Engineer: The target is a DUF5004 domain-containing protein from Ekhidna sp.: MKKTIIYFMVGLIACTNPVDNLEIGEPFDQSEAILDQWVLVRVHHIDELDLNKPFTDLTSLFTATASEIEFTSSSFTYTHGSGPDFLESDGTWQFDDENYPEYLSLNQTTQLQIGQPIRTYNDTLVLKLERKCEEKTVSSYEYLFTRK

The starting design is a 74-residue minibinder: MKELLKKNYKRQPPMSKLDALVIAYDVFEDLKEEGKLSDEQAKELQQEVQEMYKNFEGSVEEFFDKVLEFVDKQ

Structure prediction before any mutation:
């Protein structure tokens, strides 16, 4: 829906400069942009079966001592916080697509949806852990990190 | 509290201990939003279930049964 609306607006506007950023792909590699130390700052639980229900704010469960993730070119390090862990160990990471990643895989077992484009100038990393029942996403955990 | 926990368990069955913990958190937050728990009460219940989570070494189902037992005493 978002993409369809953008395409229609671009067609109507025709060659205006402010929209060019929406039509041009990412200016840099998201694999470079993710390379940093990230600190968990917010956690939301989203009921995917009821779009009218607001998210449940789980932040206080996770942030007395915040979890951290550091990404290097081939590996990640997970530092445990005081809240429940969503990862168990350090390991390797991989995007599902090197040009337009939608998912980040950790240790080839934990798959996280990338909630917004990862850019060097953006301080927020959004990763969503989907819960599925019979191939349908029923809820999501949305983890928001900021650069350390 | 017990009936809401069971309802949410059936609606979104937990696949992990964290899922089960979050079911409890959601119920406590819902009751807080409805005015049936104070902010302090919801926080205390969440802290108690978090401590249960940290110390529990069983299945998801066993953990959720422990949460139901805990809530029944409140």
């Amino acid at each position: 829906m978002k993409k369809t609306i953008i395409y229609f607006m671009v067609g109507l506007i025709a060659c205006t400069n402010p929209v060019d950023n929406l039509e041009i792909g990412e200016p840099f590699d998201q694999s470079e942009a993710i390379l940093d130390q990230w600190v968990l700052v917010r956690v939301h639980h989203i009921d995917e079966l009821d779009l009218n229900k607001p998210f449940t704010d789980l932040t206080s469960l996770f942030t007395a001592t915040a979890s951290e993730i550091e990404f290097t070119s081939s590996s990640f390090t997970y530092t445990h916080g005081s809240g429940p862990d969503f990862l168990e160990s350090d390991g390797t990471w991989q995007f599902d697509d090197e040009n337009y990643p939608e998912y980040l895989s950790l240790n080839q077992t934990t798959q996280l949806q990338i909630g917004q484009p990862i850019r060097t100038y953006n301080d927020t990393l959004v990763l969503k852990l989907e819960r599925k029942c019979e191939e349908k996403t029923v809820s999501s955990y949305e983890y928001l990190f900021t650069r350390k | 509290m017990k009936e809401l926990l069971k309802k949410n368990y059936k609606r979104q069955p937990p696949m992990s201990k964290l899922d089960a913990l979050v079911i409890a958190y959601d119920v406590f937050e819902d009751l807080k939003e409805e005015g049936k728990l104070s902010d302090e009460q919801a926080k205390e219940l969440q802290q108690e279930v978090q401590e249960m989570y940290k110390n529990f070494e069983g299945s998801v189902e066993e953990f959720f049964d422990k949460v139901l037992e805990f809530v029944d005493k409140q």

Where does it sit?

Analyst: Its second helix lies against target Leu58, Leu61, Pro84 and Tyr141. Binder Arg11 pairs with target Asp47, and binder Asp19 with target Arg131. All structures and binding outcomes here are computational estimates, not measurements. Each mutant of the binder is built on and compared with the current lead, and only improvements carry forward.

Engineer: Is complex formation favoured or disfavoured by Lys2Ile/Gln12Tyr/Asp19Gln?

Analyst: Strongly disfavoured, in the prediction. Originally, Gln12 hydrogen-bonds to target Asp47 and Lys2 has no steady contact. The mutant cannot be placed reliably, but neutralising Asp19 plausibly costs its salt bridge to target Arg131.

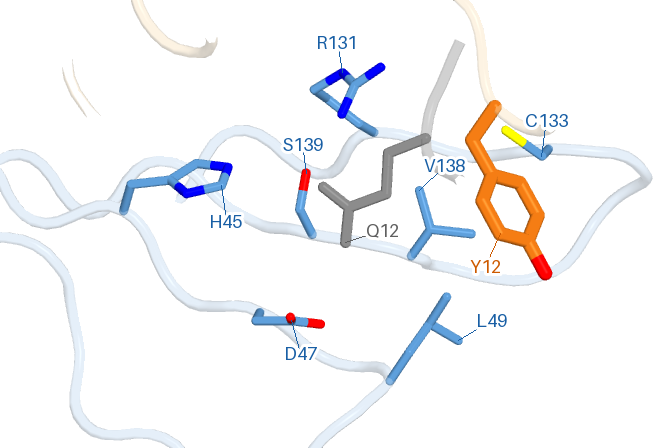
Gln12Tyr laid onto the earlier pose near target Asp47 and Leu49, with the old side chain gray, the new orange and target residues blue. Each close-up shows one of several predicted models, with close polar atoms joined by dashes; the discussion ignores those that don't recur across predictions.

Engineer: Would Pro13Trp/Val22Thr/Asp26His hurt the binder's grip?

Analyst: Yes, weaker binding is predicted. In the current lead, Pro13's backbone bonds to target Arg131, Asp26 bonds to target Thr56, and Val22 nestles against target His45, Leu58 and Tyr141. Threonine may be too polar there, though the mutant's pose is uncertain.

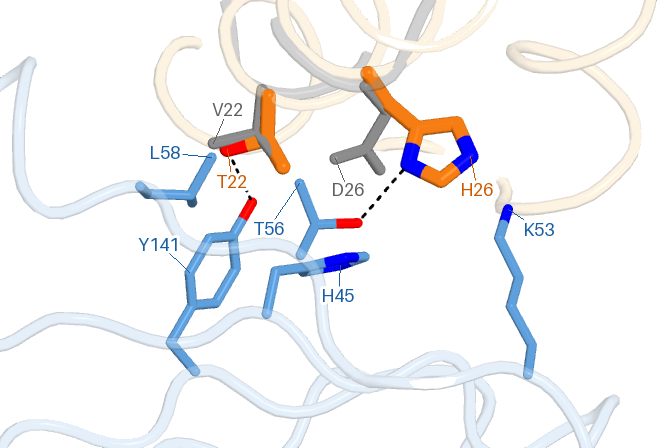
Val22Thr and Asp26His near target His45, Thr56 and Leu58.

Engineer: Should Leu18Trp/Asp26Tyr/Asp30Lys go into affinity maturation?

Analyst: No, it is expected to undermine binding. Bulky rings replace Leu18, against target Pro84, and Asp26, against target Thr56, while position 30 turns positive near target Lys53. Crowding or repulsion is possible, but there is no dependable pose to check.

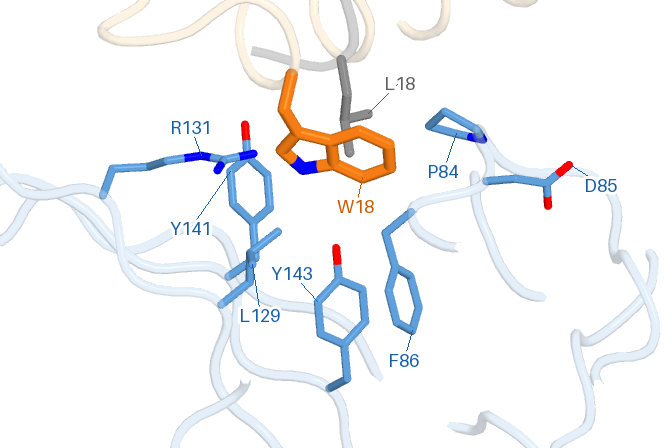
Leu18Trp near target Pro84, Tyr141 and Tyr143.

Engineer: Is Gln12Leu/Asp26Met/Glu33Arg likely to make the binder stickier?

Analyst: Yes, much stickier by prediction, and it becomes the current lead. Hydrogen bonds to target Asp47 and Thr56 give way to packing: Leu12 meets target Leu49 and Val138, and Met26 meets target Lys53. Arg33 newly reaches target Pro54. Burying nonpolar surface probably helps, though no mutation can be credited alone.

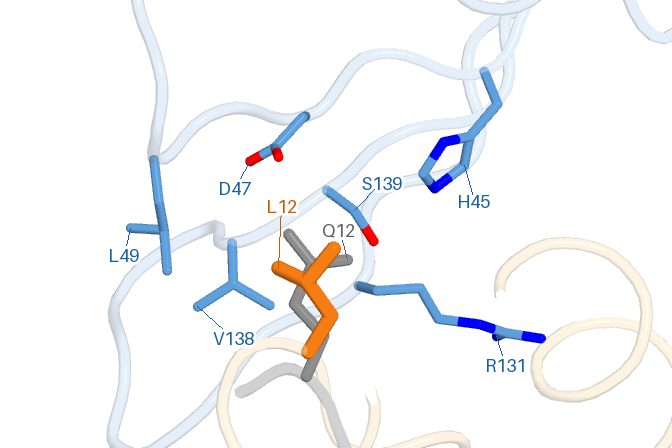
Gln12Leu near target Asp47, Leu49 and Val138.

Engineer: Does Leu21Asp/Asp30Asn/Arg33Ser favour complex formation?

Analyst: It is predicted to disfavour it heavily. The current lead has Leu21 on target Leu61, Asp30 paired with target Lys53, and Arg33 on target Pro84's distant counterpart, Pro54. No trustworthy pose emerges, but a charge against leucine is probably costly.

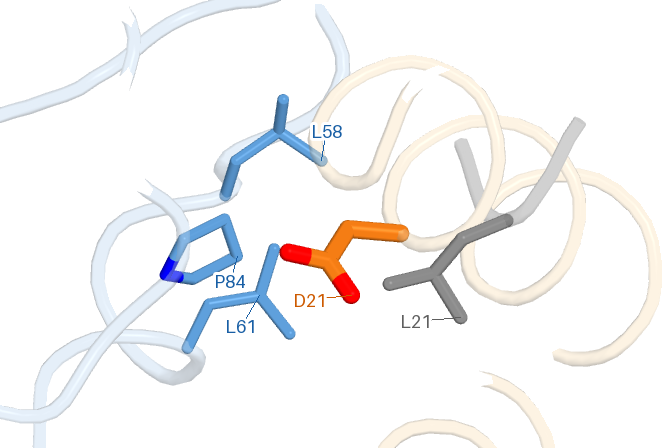
Leu21Asp laid onto the earlier pose near target Leu58, Leu61 and Pro84.

Engineer: Would Asp19Glu/Met26Leu/Gln50Asn loosen the grip?

Analyst: Yes, modelled binding weakens. Glu19 keeps the bridge to target Arg131 but loses the hydrogen bond to target Tyr141. Leu26 shifts to target His45 and Thr56, and the shorter Asn50 only grazes target Leu61. Side-chain length seems to matter even when chemistry is conserved.

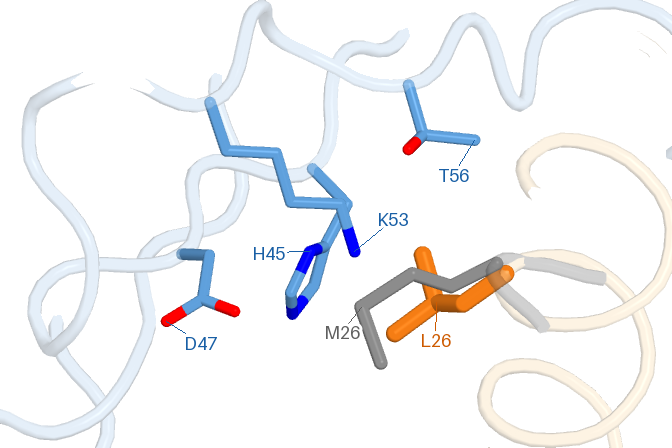
Met26Leu near target His45, Lys53 and Thr56.

Engineer: Does Tyr25Phe/Arg33Lys/Asp65Glu belong in affinity maturation?

Analyst: No, predicted binding falls sharply. Phe25 still rests on target Leu58 and Leu61, position 65 makes no steady contact, and Lys33 retains little of arginine's packing against target Pro54. These small differences don't explain so large a drop.

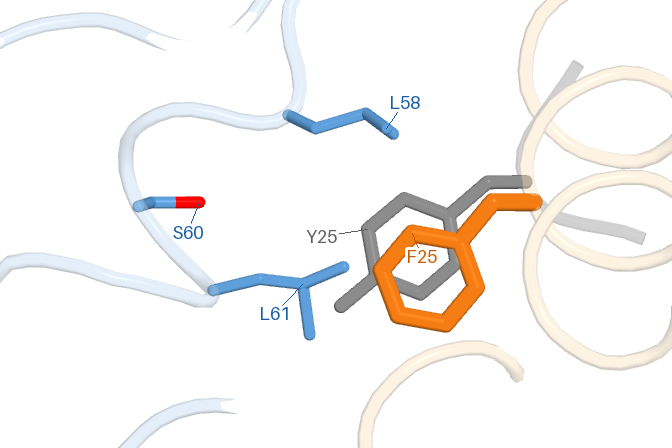
Tyr25Phe near target Leu58, Ser60 and Leu61.

Engineer: Would Leu18Tyr/Asp19Met/Tyr53Phe make it stickier?

Analyst: No, it is computed to be less sticky. Tyr18 adds contacts with target Phe62, Tyr141 and Tyr143, and Phe53 stays on target Pro84. Met19 touches target Arg131 but lacks aspartate's salt bridge and hydrogen bond, a loss that may outweigh the added packing.

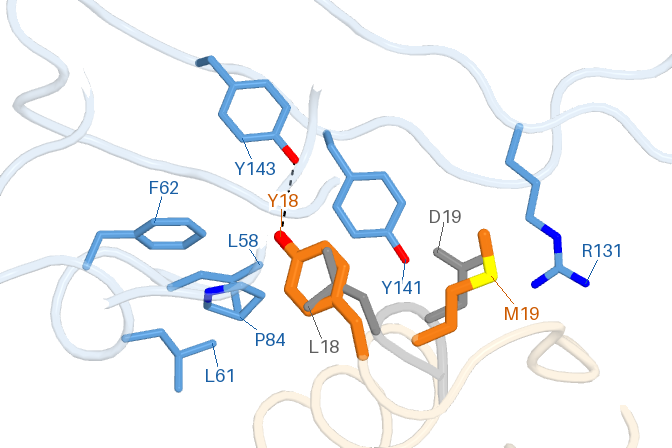
Leu18Tyr and Asp19Met near target Phe62, Arg131 and Tyr143.

Engineer: Is the complex favoured or disfavoured by Leu12Phe/Val22Glu/Asp30Asn?

Analyst: Strongly disfavoured, as modelled. Glu22 hydrogen-bonds to target Tyr141 but gives up valine's packing with target His45 and Leu58, suggesting that charge suits this spot poorly. Asn30 loses the bridge to target Lys53, and Phe12 leaves target Leu49 for more polar neighbours.

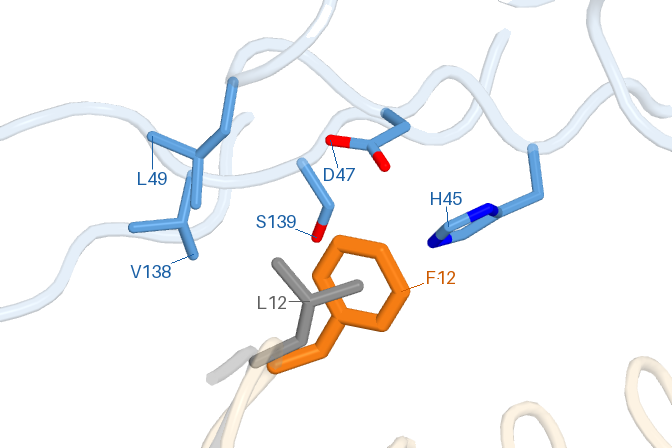
Leu12Phe near target His45, Asp47, Val138 and Ser139.

Engineer: Would Leu12Arg/Asp19Glu/Tyr53Phe hurt the grip?

Analyst: Yes, it is expected to weaken. Arg12 pairs with target Asp47 while Arg11 loses that pairing, so the bridge merely changes hands. Glu19 again lacks the bond to target Tyr141, and Phe53 hardly reaches target Pro84.

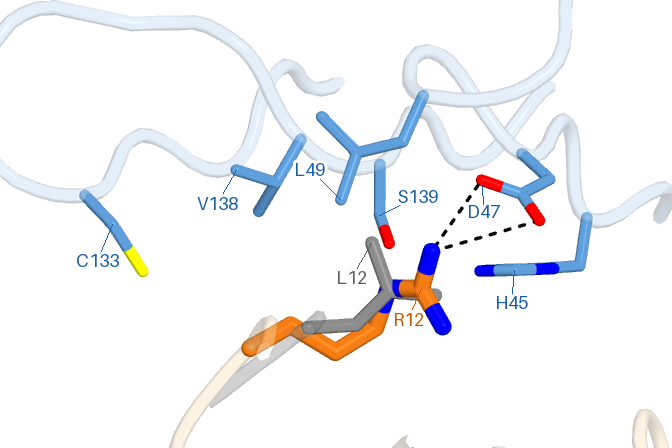
Leu12Arg near target Asp47, Leu49 and Val138.

Engineer: Should Pro13His/Met15Glu/Glu29Asp go into affinity maturation?

Analyst: Yes, it is predicted to boost binding and becomes the current lead. Glu15 forms a salt bridge with target Arg131, which methionine only brushed. His13 meets target Cys133, and the backbones of binder residues 12 and 13 bond to target Arg131. Asp29 eases off target Thr56. Fuller engagement of the arginine plausibly drives the gain.

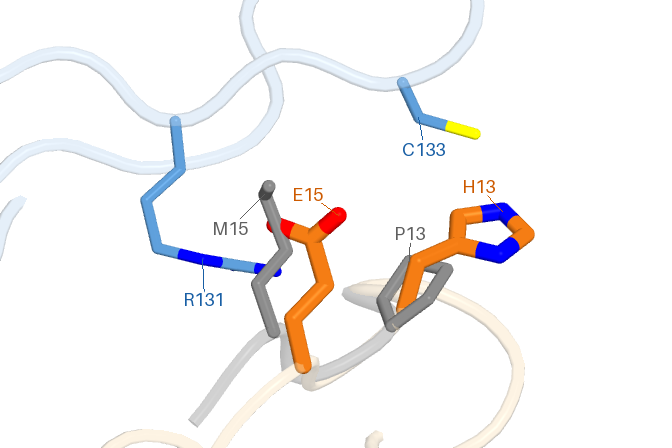
Pro13His and Met15Glu near target Arg131 and Cys133.

Engineer: Is Arg11Tyr/Glu15Tyr/Asp29Asn likely to be stickier?

Analyst: No, far less sticky in the prediction. The tyrosines forfeit the salt bridges to target Asp47 and Arg131, and the backbone bonds from binder residues 12 and 13 disappear. Position 29 stays marginal, so lost charge pairing is the likelier cause.

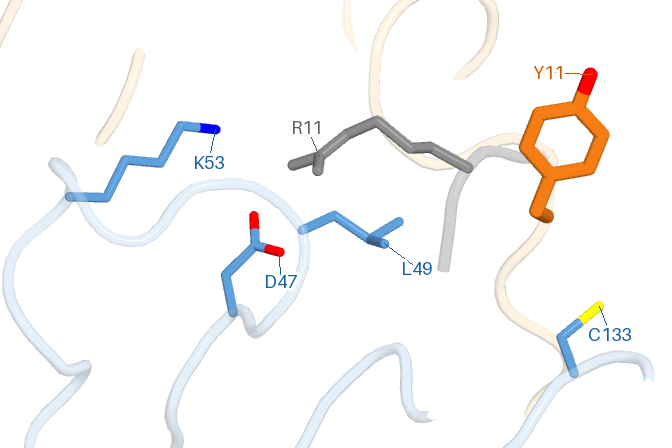
Arg11Tyr near target Asp47, Lys53 and Cys133.

Engineer: Does Val22Ala/Tyr25Phe/Lys54Phe favour complex formation?

Analyst: Yes, it is computed to, and this becomes the current lead. Ala22 keeps valine's partners, Phe25 touches target Leu61 as well as Leu58, and Phe54 skims target Leu61 and Ser82. Binder Leu18 and Asp19 gain contacts with target Tyr141, perhaps because alanine lets the helix settle closer. Tyr25Phe also appears in a losing mutant, so its own contribution is unclear.

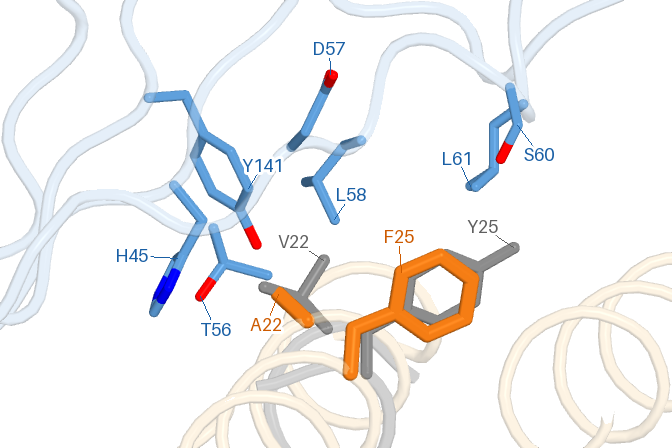
Tyr25Phe and Val22Ala near target Leu58, Leu61 and Tyr141.

Engineer: Would Leu18Trp/Asp19Tyr/Ala22Ser weaken the grip?

Analyst: Yes, severely, by prediction. Trp18 spreads over more hydrophobic surface and Ser22 hydrogen-bonds to target Tyr141, but serine leaves target Leu58 and Tyr19 loses the bridge to target Arg131. Extra packing again seems unable to replace aspartate's polar bonds.

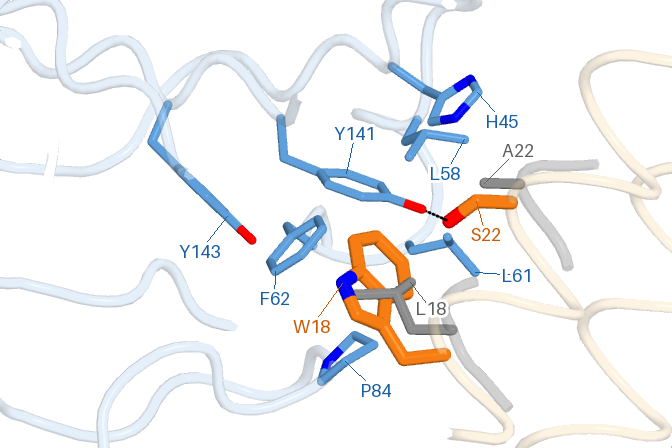
Leu18Trp and Ala22Ser near target Leu58, Phe62 and Tyr141.

Engineer: Does Arg11Leu/His13Trp/Tyr53Ile belong in affinity maturation?

Analyst: No, computed binding is much weaker. Leu11 trades the bridge to target Asp47 for contact with target Leu49. Trp13 keeps its backbone bond but leaves target Cys133, and Ile53 loses target Pro84. Any of these could contribute.

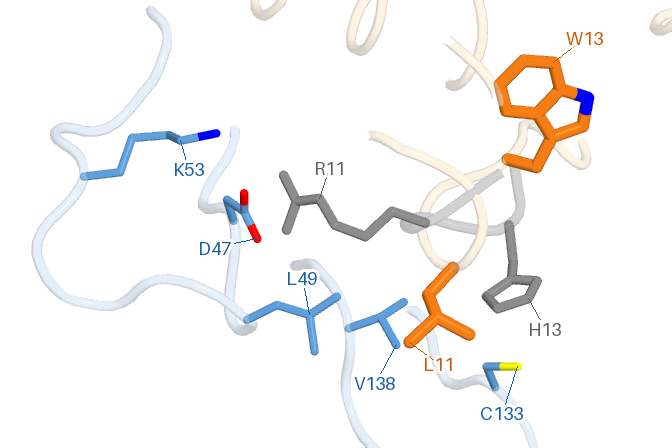
Arg11Leu and His13Trp near target Asp47, Leu49 and Cys133.

Engineer: Would Glu15Arg/Asp19Glu/Phe54Val make it stickier?

Analyst: No, it is expected to be far less sticky. Arg15 puts a positive charge beside target Arg131, probably turning attraction into repulsion, and the backbone bonds to that residue vanish. Glu19 keeps its bridge but not its hydrogen bonds to target Tyr141, while Val54 makes no steady contact.

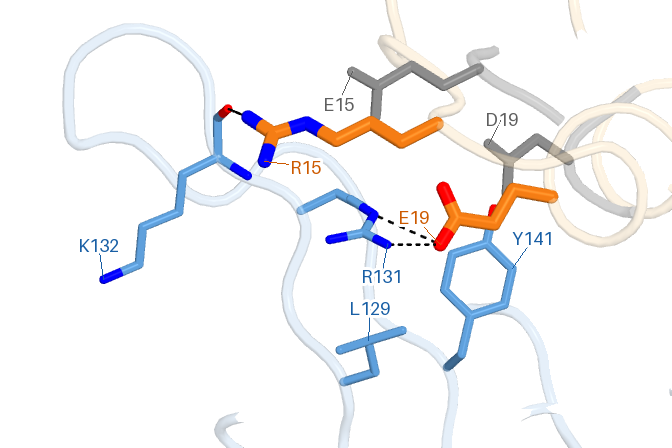
Asp19Glu and Glu15Arg near target Arg131, Lys132 and Tyr141.

Engineer: Is complex formation favoured or disfavoured by Arg11Gln/Asp19Tyr/Phe25Met?

Analyst: Heavily disfavoured, in the model. The bridges from positions 11 and 19 are gone, and Met25 holds target Leu58 but not Leu61. Tyr19 hydrogen-bonds to target Arg131 and Ser139, apparently too little compensation.

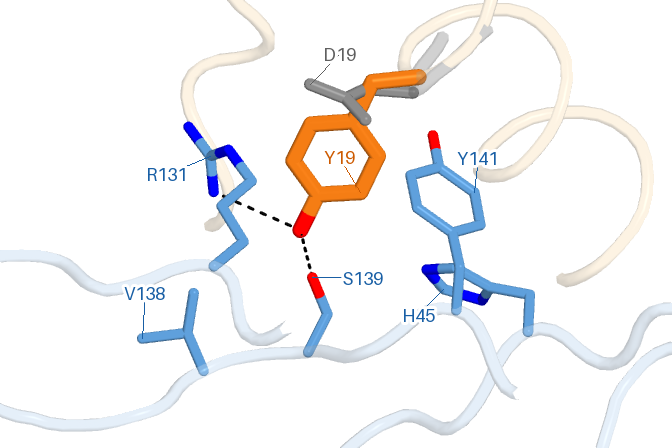
Asp19Tyr near target Arg131, Ser139 and Tyr141.

Engineer: Would Arg11Lys/Leu21Tyr/Asp29Glu hurt the grip?

Analyst: No, predicted binding holds about steady, and the current lead stays. Lys11 preserves the bridge to target Asp47, suggesting that positive charge is what counts there. Tyr21 covers target Leu58 as well as Leu61, though Phe25 loses the latter. Glu29 remains peripheral.

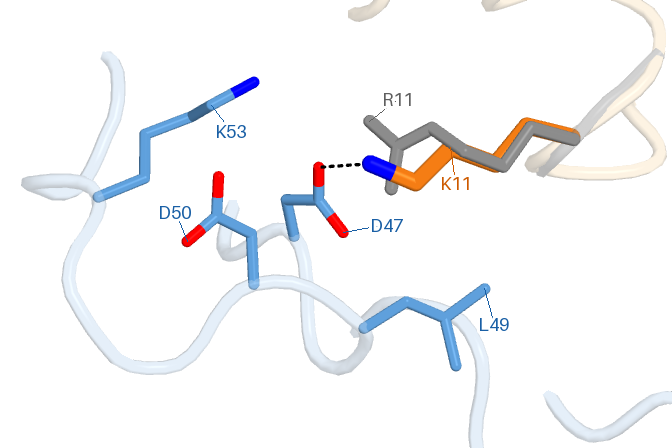
Arg11Lys near target Asp47, Leu49 and Lys53.

Engineer: Should Leu12Lys/Met26Gln/Gln50Tyr go into affinity maturation?

Analyst: No, it is predicted to undermine binding badly. Lys12 and Gln26 both engage target Asp47, seemingly displacing Arg11, and give up packing against target Val138, Lys53 and Thr56. Tyr50 stays on target Leu61 but loses glutamine's hydrogen bonds to target Ser60.

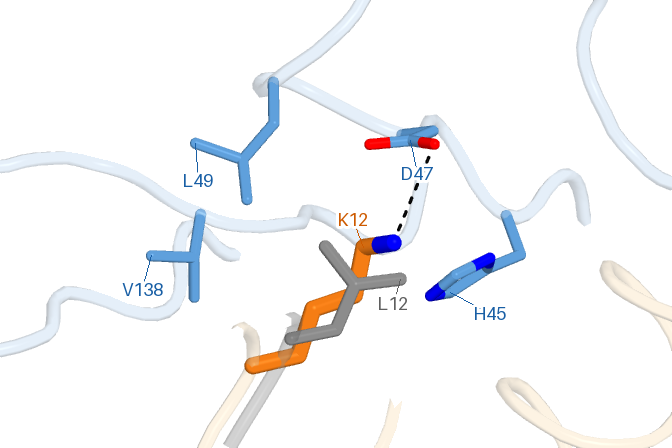
Leu12Lys near target Asp47, Leu49 and Val138.

Engineer: Which design is best overall?

Analyst: The one combining Gln12Leu/Asp26Met/Glu33Arg, Pro13His/Met15Glu/Glu29Asp and Val22Ala/Tyr25Phe/Lys54Phe. Its interface is confidently modelled, and its predicted binding is far better than the starting design's.

Its sequence is: MKELLKKNYKRLHPESKLDALAIAFMVFDDLKREGKLSDEQAKELQQEVQEMYFNFEGSVEEFFDKVLEFVDKQ

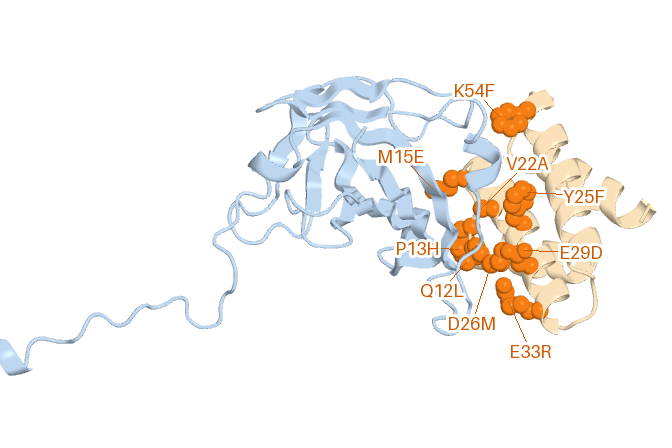
The final complex, with the target pale blue, the binder pale orange and side chains that differ from the start as orange spheres.

Engineer: So what does this target want from a binder?

Analyst: The mutations come in groups, so individual roles are inferred. The predictions favour acidic residues at binder positions 15 and 19 around target Arg131, supported by backbone bonds from positions 12 and 13. Aspartate suits 19, where it also bonds to target Tyr141; every mutant replacing it fares worse, even with glutamate. They also favour arginine or lysine at 11 for target Asp47, and Asp30 for target Lys53.

For packing, they favour Leu12 against target Leu49 and Val138, a small nonpolar residue at 22, and hydrophobic side chains at 18, 21 and 25 over target Leu58, Leu61, Pro84 and Tyr141. Binder Met26, Arg33, Gln50 and Tyr53 complete the interface. They argue against acids at 21 or 22, positive charge at 12 or 15, and trading a salt bridge for bulk.